User: How does this starting design, an 82-residue minibinder, sit on its target, an ankyrin-related protein from Gammaproteobacteria?

Target: MNFDICFNFDFRDLSNEDIIEIFDEIKDINSVDDQGDTLLLWACKEYNLQLIEYALCRGGDTNYLNECGETPVQEVINIAEDREEIALAILQKLIDAGANLEVRGFMKKTAFLKACSRNSKKVIELLVRNGADVKVTVEEDGKLLDGCFYADIFGETPEIRRYIGRLVNS

Starting design: MPSIEELIRRAEELASEFKGYPNLKDVLMEILHALRKGELDDILEELLKHLRREIRKIPPEHRGELKEFIKYVEERRDAEKE

The predicted pose of the binder on its target:
């Protein structure tokens, strides 16, 4: 059974143990559902640490890029502003499992550039501690868009903007 | 045709309204920035392409306001094109 067949279950009413029993039938852990998401990516979108750990133990691809242009790391960063503490925990597990922080996802942004728009100094610090390229840019029409650009347009706090400025200009 | 200032305000409203769609919000904020700087060139055109793609990922009944916004931004861009 591939992950797309698991989509026939309504997981909202199931315990993680019941969900894992369904997932144990998956033969290719990196197969995708009808949204183009692997089990690992889906579990990240659910912010479900137990299911993330399960997927990682089964060999889930930490660098899979879905059709929306999201890796597991980038999906977790997307909503880290609302769920910072669980996001930090998940990010650390993905990094420990070999996540590549330099994958260019939606709009060619890396994890670091995405984090510059999520109002979380702690997420940025976590990425930097783990070797994220703070000087990375996106090229648009001959212009280079760096972390300072994204922090500015998303109205990050002065503290976070100064921190990003120190990183980009170091 | 709405003024640049009206489009800036509309982009802010839409970004807030659709904050549950992070990529859609992200592209709206980048369009807002381009409008604030008066950059009505190829970078705005690329941003509108991204916005059209993200709109198709939301339920059809929620797309009308965004499609209308794109139309007015494109009209403003075309009027300012050199």
């Amino acid at each position: 059974m591939n992950f797309d067949i698991c989509f026939n279950f309504d997981f909202r009413d199931l315990s993680n143990e019941d969900i894992i029993e369904i997932f144990d039938e998956i033969k290719d852990i990196n197969s995708v559902d009808d949204q183009g998401d692997t089990l690992l990516l889906w579990a990240c979108k659910e912010y479900n640490l137990q299911l993330i750990e399960y997927a990682l133990c089964r060999g889930g691809d930490t660098n899979y890029l879905n059709e929306c242009g999201e890796t597991p790391v980038q999906e977790v960063i997307n909503i880290a502003e609302d769920r910072e503490e669980i996001a930090l925990a998940i990010l650390q597990k993905l990094i420990d499992a070999g996540a590549n922080l330099e994958v260019r996802g939606f709009m060619k942004k890396t994890a670091f550039l995405k984090a510059c728009s999520r109002n979380s100094k702690k997420v940025i610090e976590l990425l930097v501690r783990n070797g994220a390229d703070v000087k990375v840019t996106v090229e648009e029409d001959g212009k280079l868009l760096d972390g300072c650009f994204y922090a500015d347009i998303f109205g990050e706090t002065p503290e976070i903007r100064r921190y990003i400025g120190r990183l980009v200009n170091s | 045709m709405p003024s640049i200032e009206e489009l800036i305000r509309r982009a802010e409203e839409l970004a807030s309204e659709f904050k549950g769609y992070p990529n859609l919000k992200d592209v709206l904020m980048e369009i807002l920035h381009a409008l604030r700087k008066g950059e009505l060139d190829d970078i705005l055109e690329e941003l509108l392409k991204h916005l059209r793609r993200e709109i198709r990922k939301i339920p059809p009944e929620h797309r009308g306001e965004l499609k209308e916004f794109i139309k007015y931004v494109e009209e403003r861009r075309d009027a300012e094109k050199e």

Reply: All the structures and binding outcomes here are computed, and none comes from an experiment. The binder lays its second and third helices against the target. Along helix 2, Pro22 and Asn23 sit by the target's Asn78, Glu70 and Lys114, Asp26 and Glu30 form salt bridges, and Met29 and His33 cover a hydrophobic patch made of target Phe149, Ile153 and Phe154. Helix 3 runs past the target's acidic Glu140 and Asp141, then its loop residues Met107, Phe106 and Cys68. This design is the incumbent, the basis for each mutant until one improves on it.

User: Binder Pro22, in helix 2, rests against target Asn78. What does Pro22Ala do?

Reply: Computed binding goes down sharply, and the mutant has no reliable placement on the target. Proline's ring may provide a fit, or a backbone rigidity, that alanine cannot.

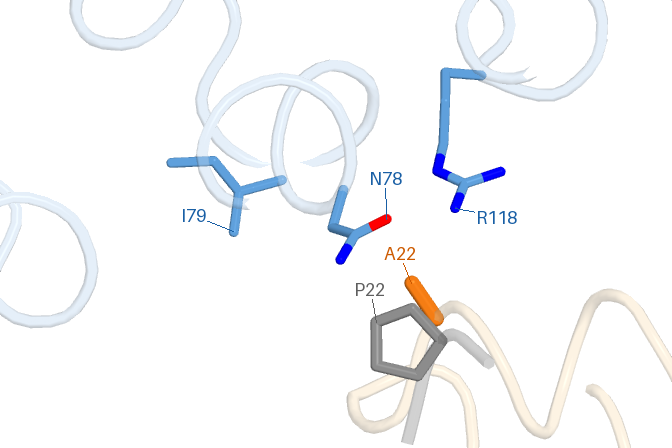
Pro22Ala near target Asn78, Ile79 and Arg118, with the old side chain gray, the new one orange and target residues blue. Dashes in these pictures mark polar contacts in a single prediction; some don't hold up in repeat predictions, and the text doesn't count them.

User: What about Met29Lys, where helix 2 leans on target Phe154?

Reply: The calculation strongly disfavors it and settles on no convincing complex. Methionine is a pliable, nonpolar partner for an aromatic ring, whereas lysine probably brings a charge that is costly to shield from water.

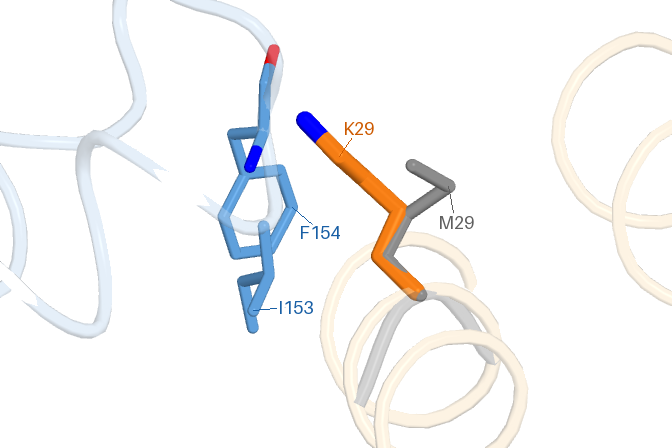
Met29Lys, overlaid on the incumbent's pose, beside target Ile153 and Phe154.

User: A turn farther along, binder His33 touches target Phe149 and Ile153. How does His33Lys fare?

Reply: Computed binding drops steeply, leaving the new contacts uncertain. A flat ring plausibly suits this hydrophobic surface better than a flexible, charged chain.

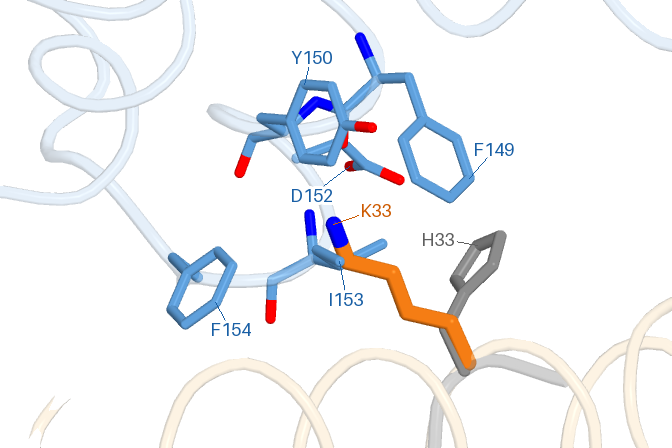
His33Lys, overlaid on the incumbent's pose, near target Phe149, Tyr150 and Ile153.

User: Binder Glu30 makes a salt bridge to target Lys109 and lies against Ile153. What happens with Glu30Asp?

Reply: It is heavily disfavored by the calculation, with no trustworthy bound arrangement. Keeping the charge is not enough. Aspartate is one carbon shorter and less comfortable in a helix, so it may fall short of both partners.

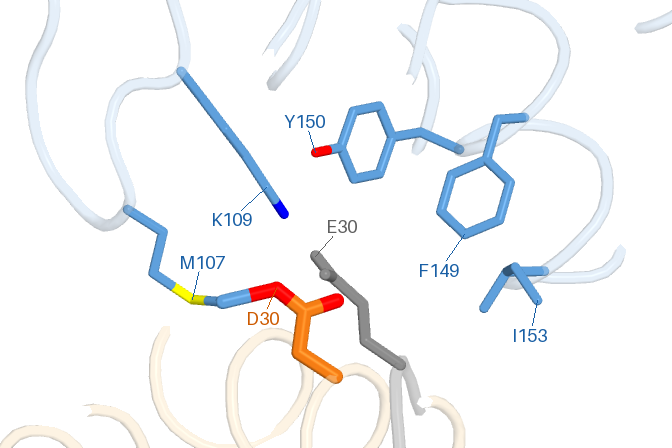
Glu30Asp among target Met107, Lys109, Phe149 and Ile153.

User: Back at the binder proline beside target Asn78, what does Pro22Glu give?

Reply: A large fall in computed binding, and the binder's position becomes unclear. With a small neutral residue and a longer acidic one both disfavored, the likely common cause is the loss of proline itself.

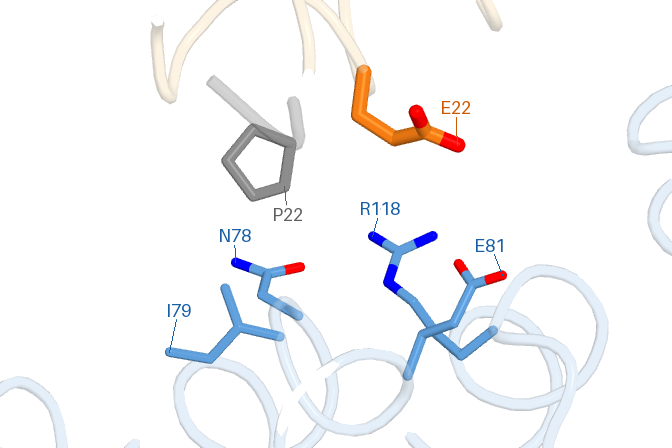
Pro22Glu, overlaid on the incumbent's pose, near target Asn78, Glu81 and Arg118.

User: Consider Leu40Phe+Asp42Gln. Binder Leu40, in a loop, has no lasting target contact, while Asp42 in helix 3 touches the similarly charged target Asp141.

Reply: Computed binding is essentially unchanged, so the starting design remains the incumbent. Neither new residue engages the target consistently. Removing a repulsion might be expected to help, but the contact disappears too, and this edge may simply contribute little.

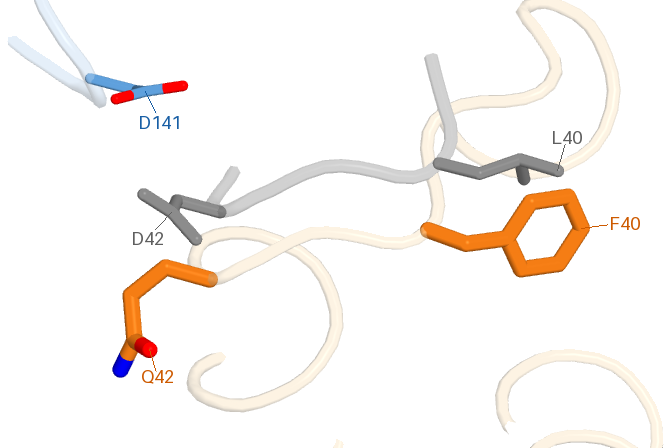
Leu40Phe+Asp42Gln with target Asp141.

User: In helix 3, binder Glu54 lies against target Phe106. What if Glu54Lys reverses its charge?

Reply: Computed binding goes far down, and no dependable structure emerges. The phenylalanine contact alone does not explain this, though added positive charge may be unwelcome at a site already bearing lysines and an arginine.

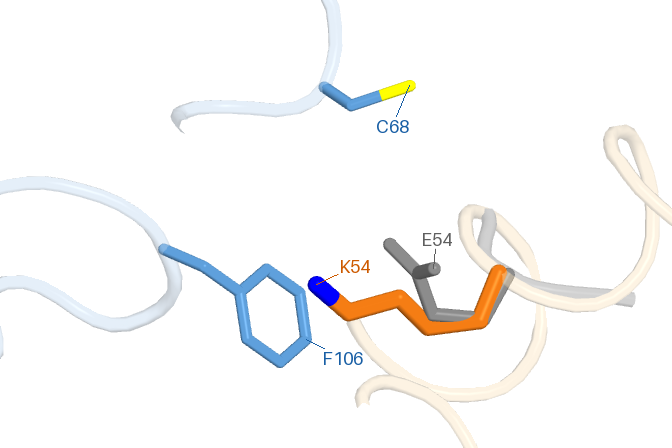
Glu54Lys, overlaid on the incumbent's pose, by target Cys68 and Phe106.

User: Glu30Leu+Glu54Met replaces two binder glutamates, the first at target Lys109 and Ile153, the second at Phe106. What is the result?

Reply: Computed binding goes up, and this mutant becomes the incumbent. Leu30 gives up the salt bridge but nestles among target Met107, Phe149 and Ile153, while Met54 keeps the contact with Phe106. Nonpolar side chains probably match these greasy surroundings better than acids do, although the gain cannot be assigned to either mutation alone.

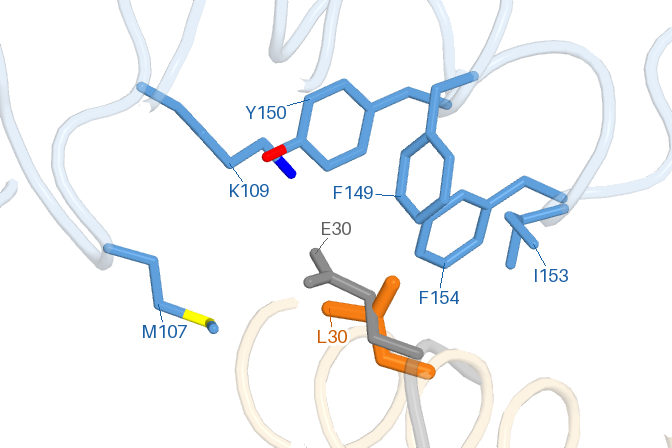
Glu30Leu among target Met107, Lys109, Phe149 and Ile153.

User: On that background, what does His33Leu do where the histidine meets target Phe149 and Ile153?

Reply: The calculation disfavors it by a wide margin and cannot place the binder with confidence. Since leucine fares badly just as lysine does, hydrophobicity seems insufficient. Histidine's shape or polar ring may be what matters.

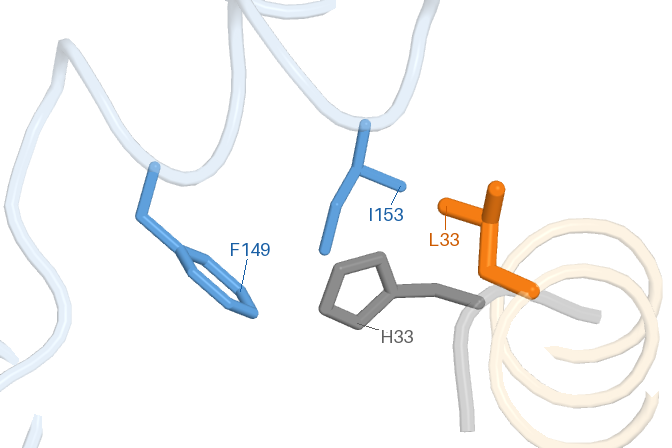
His33Leu facing target Phe149 and Ile153.

User: And Pro22Asp+Asn23Ser? The proline touches target Asn78, and the asparagine hydrogen-bonds to target Glu70 and Lys114 while contacting Phe106.

Reply: Computed binding falls a long way, with no clear binding geometry. Losing proline could be enough, given the other mutants at that position, so this says little about serine.

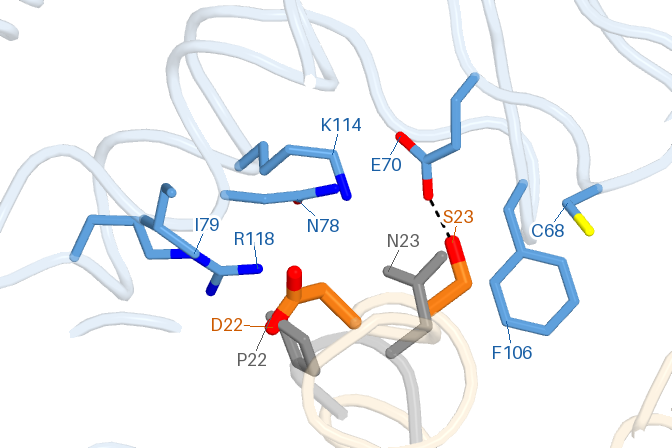
Pro22Asp+Asn23Ser near target Glu70, Asn78, Phe106 and Lys114.

User: Asn23Leu changes only that asparagine, with its links to target Glu70, Lys114 and Phe106. How does it compare?

Reply: It is favored by the calculation and joins Leu30 and Met54 in the incumbent. Leu23 loses both hydrogen bonds but presses against target Glu70 and Phe106. Elsewhere, binder Asp41 comes near the like charge of target Asp141. The hydrogen bonds may barely repay the cost of shedding water, making nonpolar cover for the phenylalanine the better bargain.

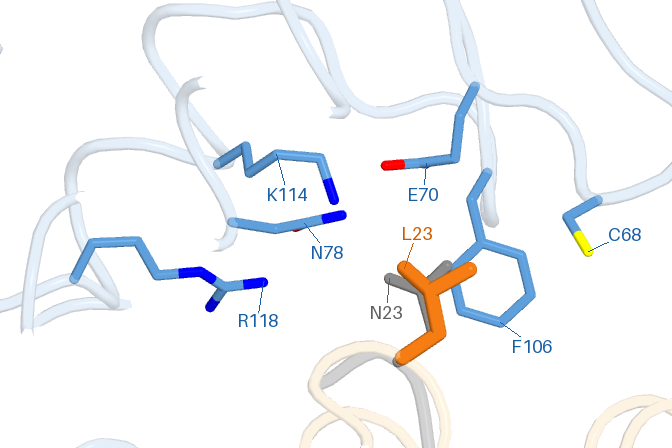
Asn23Leu beside target Glu70, Phe106 and Lys114.

User: Binder Val27, in helix 2, also touches target Phe106. What comes of Val27Ile?

Reply: Computed binding holds about level, and the incumbent keeps valine. Isoleucine meets the same ring, suggesting room for an extra carbon but no reward for it.

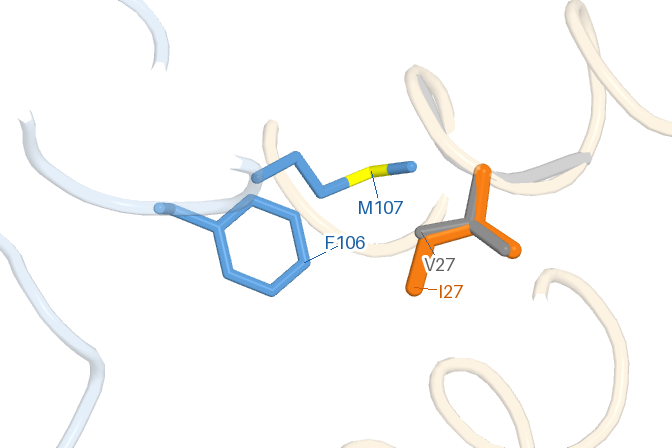
Val27Ile next to target Phe106 and Met107.

User: What about Leu23Glu+His33Val? The leucine contacts target Glu70 and Phe106, the histidine target Phe149 and Ile153.

Reply: The pair is strongly disfavored by the calculation, and its contacts cannot be read reliably. Glutamate would put an acid beside target Glu70, and valine removes a ring that seems hard to replace. Either could account for the loss.

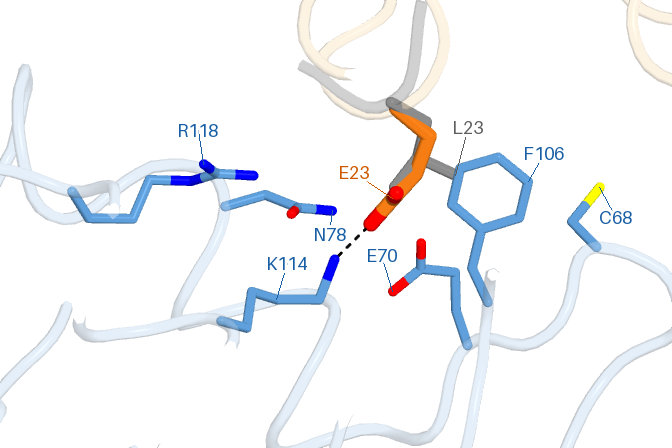
Leu23Glu near target Glu70, Phe106 and Lys114.

User: Binder Asp26 forms salt bridges with target Lys109 and Arg118 and touches Phe154. What does Asp26Asn do?

Reply: Computed binding plunges, and no well-defined complex remains. Asparagine is nearly the same size but neutral, which points to the negative charge as the important feature between these two basic residues.

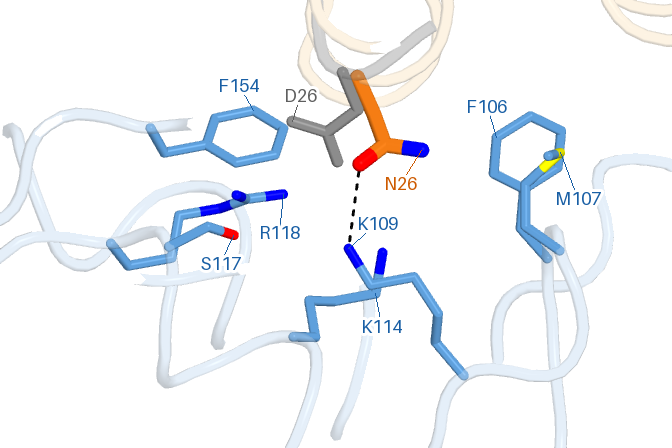
Asp26Asn among target Lys109, Arg118 and Phe154.

User: In the incumbent, the binder's loop residue Glu39 only grazes target Lys143. How does Glu39Asp fare?

Reply: There is no appreciable change in computed binding, so glutamate stays. Aspartate makes an equally faint contact, as might be expected of a peripheral position.

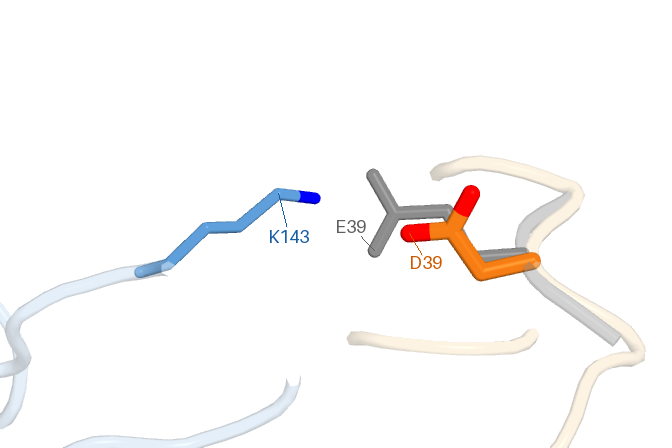
Glu39Asp with target Lys143.

User: Leu47Phe+Lys57Tyr alters helix 3, where the leucine just brushes target Met107 and the lysine rests on target Cys68. What happens?

Reply: Computed binding rises, and both mutations enter the incumbent. Phe47 lies against target Glu140, and Tyr57 against Cys68. Binder Val27 now reaches target Met107, and binder His50 hydrogen-bonds to target Glu140, although binder Glu46 also approaches that acid. The larger rings may seat the helices more snugly, but their separate shares are unknown.

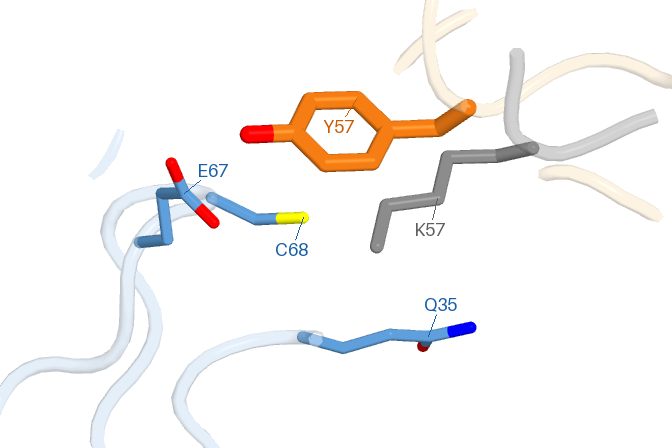
Lys57Tyr near target Gln35, Glu67 and Cys68.

User: With binder Phe47 against target Glu140, what does Phe47Met do?

Reply: The calculation disfavors it, so phenylalanine is retained. Methionine contacts target Met107 instead. Binder Val27 loses its contact there, and binder Ile43 loses both its contact with target Glu140 and a backbone hydrogen bond to Asp141. The rigid ring may help hold its neighbors in position.

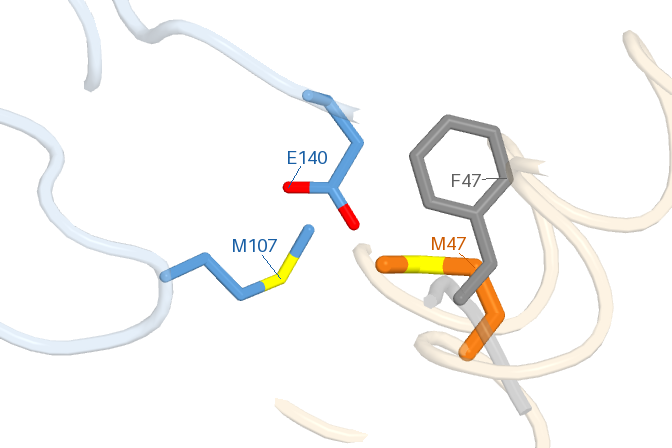
Phe47Met with target Met107 and Glu140.

User: And Leu23Asn+His50Asp? The leucine touches target Glu70 and Phe106, while the histidine, in helix 3, touches target Met107 and hydrogen-bonds to Glu140.

Reply: Computed binding goes down, and the incumbent stands. Asn23 recovers its hydrogen bonds to target Glu70 and Lys114. Asp50 contacts target Phe106 and Met107 but lacks the bond to Glu140, and binder Ile43 loses its backbone bond to target Asp141. The earlier comparison at position 23 suggests that reverting costs something, and another acid near Glu140 may add to that.

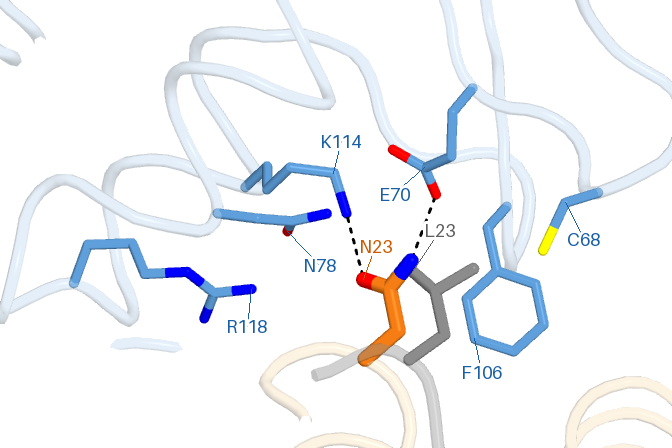
Leu23Asn beside target Glu70, Phe106 and Lys114.

User: Which design is best overall?

Reply: The incumbent carrying Asn23Leu+Glu30Leu+Leu47Phe+Glu54Met+Lys57Tyr. Its computed binding is far above that of the starting design, and its interface is predicted with confidence.

Final design: MPSIEELIRRAEELASEFKGYPLLKDVLMLILHALRKGELDDILEEFLKHLRRMIRYIPPEHRGELKEFIKYVEERRDAEKE

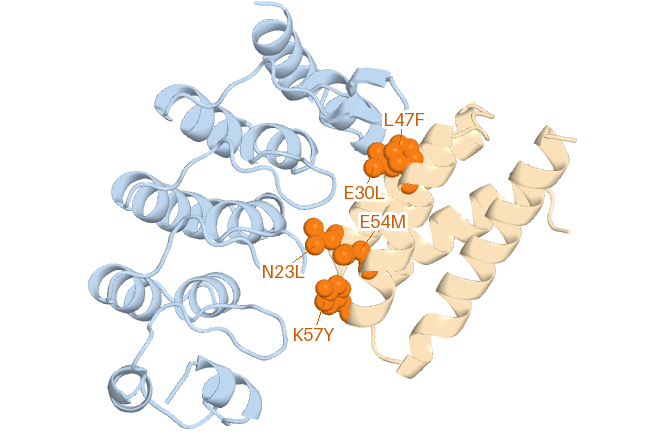
The whole final complex, with the target pale blue, the binder pale orange and side chains that differ from the start as orange spheres.

User: What does this target want from a binder?

Reply: The predictions favor a largely nonpolar face around one well-placed charge. On binder helix 2, that charge is Asp26, paired with target Lys109 and Arg118. Around it, Leu23, Val27, Met29 and Leu30 cover the target's Phe106, Met107, Phe149, Ile153 and Phe154. Binder Pro22 and His33 flank this stretch and are preferred to every replacement tried.

On helix 3, the predictions favor phenylalanine over methionine at 47, in a design where His50 hydrogen-bonds to target Glu140. Nonpolar Met54 on target Phe106 and aromatic Tyr57 on target Cys68 also belong to the favored set, though, like Leu30, they are supported only as parts of pairs.

The calculation argues against neutralizing binder Asp26, putting lysine at 29, 33 or 54, or using a short acid at 30. The changes tried at 39, 40 and 42 make little difference. Polar contacts need judging one by one: the salt bridges at 26 appear essential to predicted binding, while the hydrogen bonds at 23 and the salt bridge at 30 can give way to hydrophobic contact.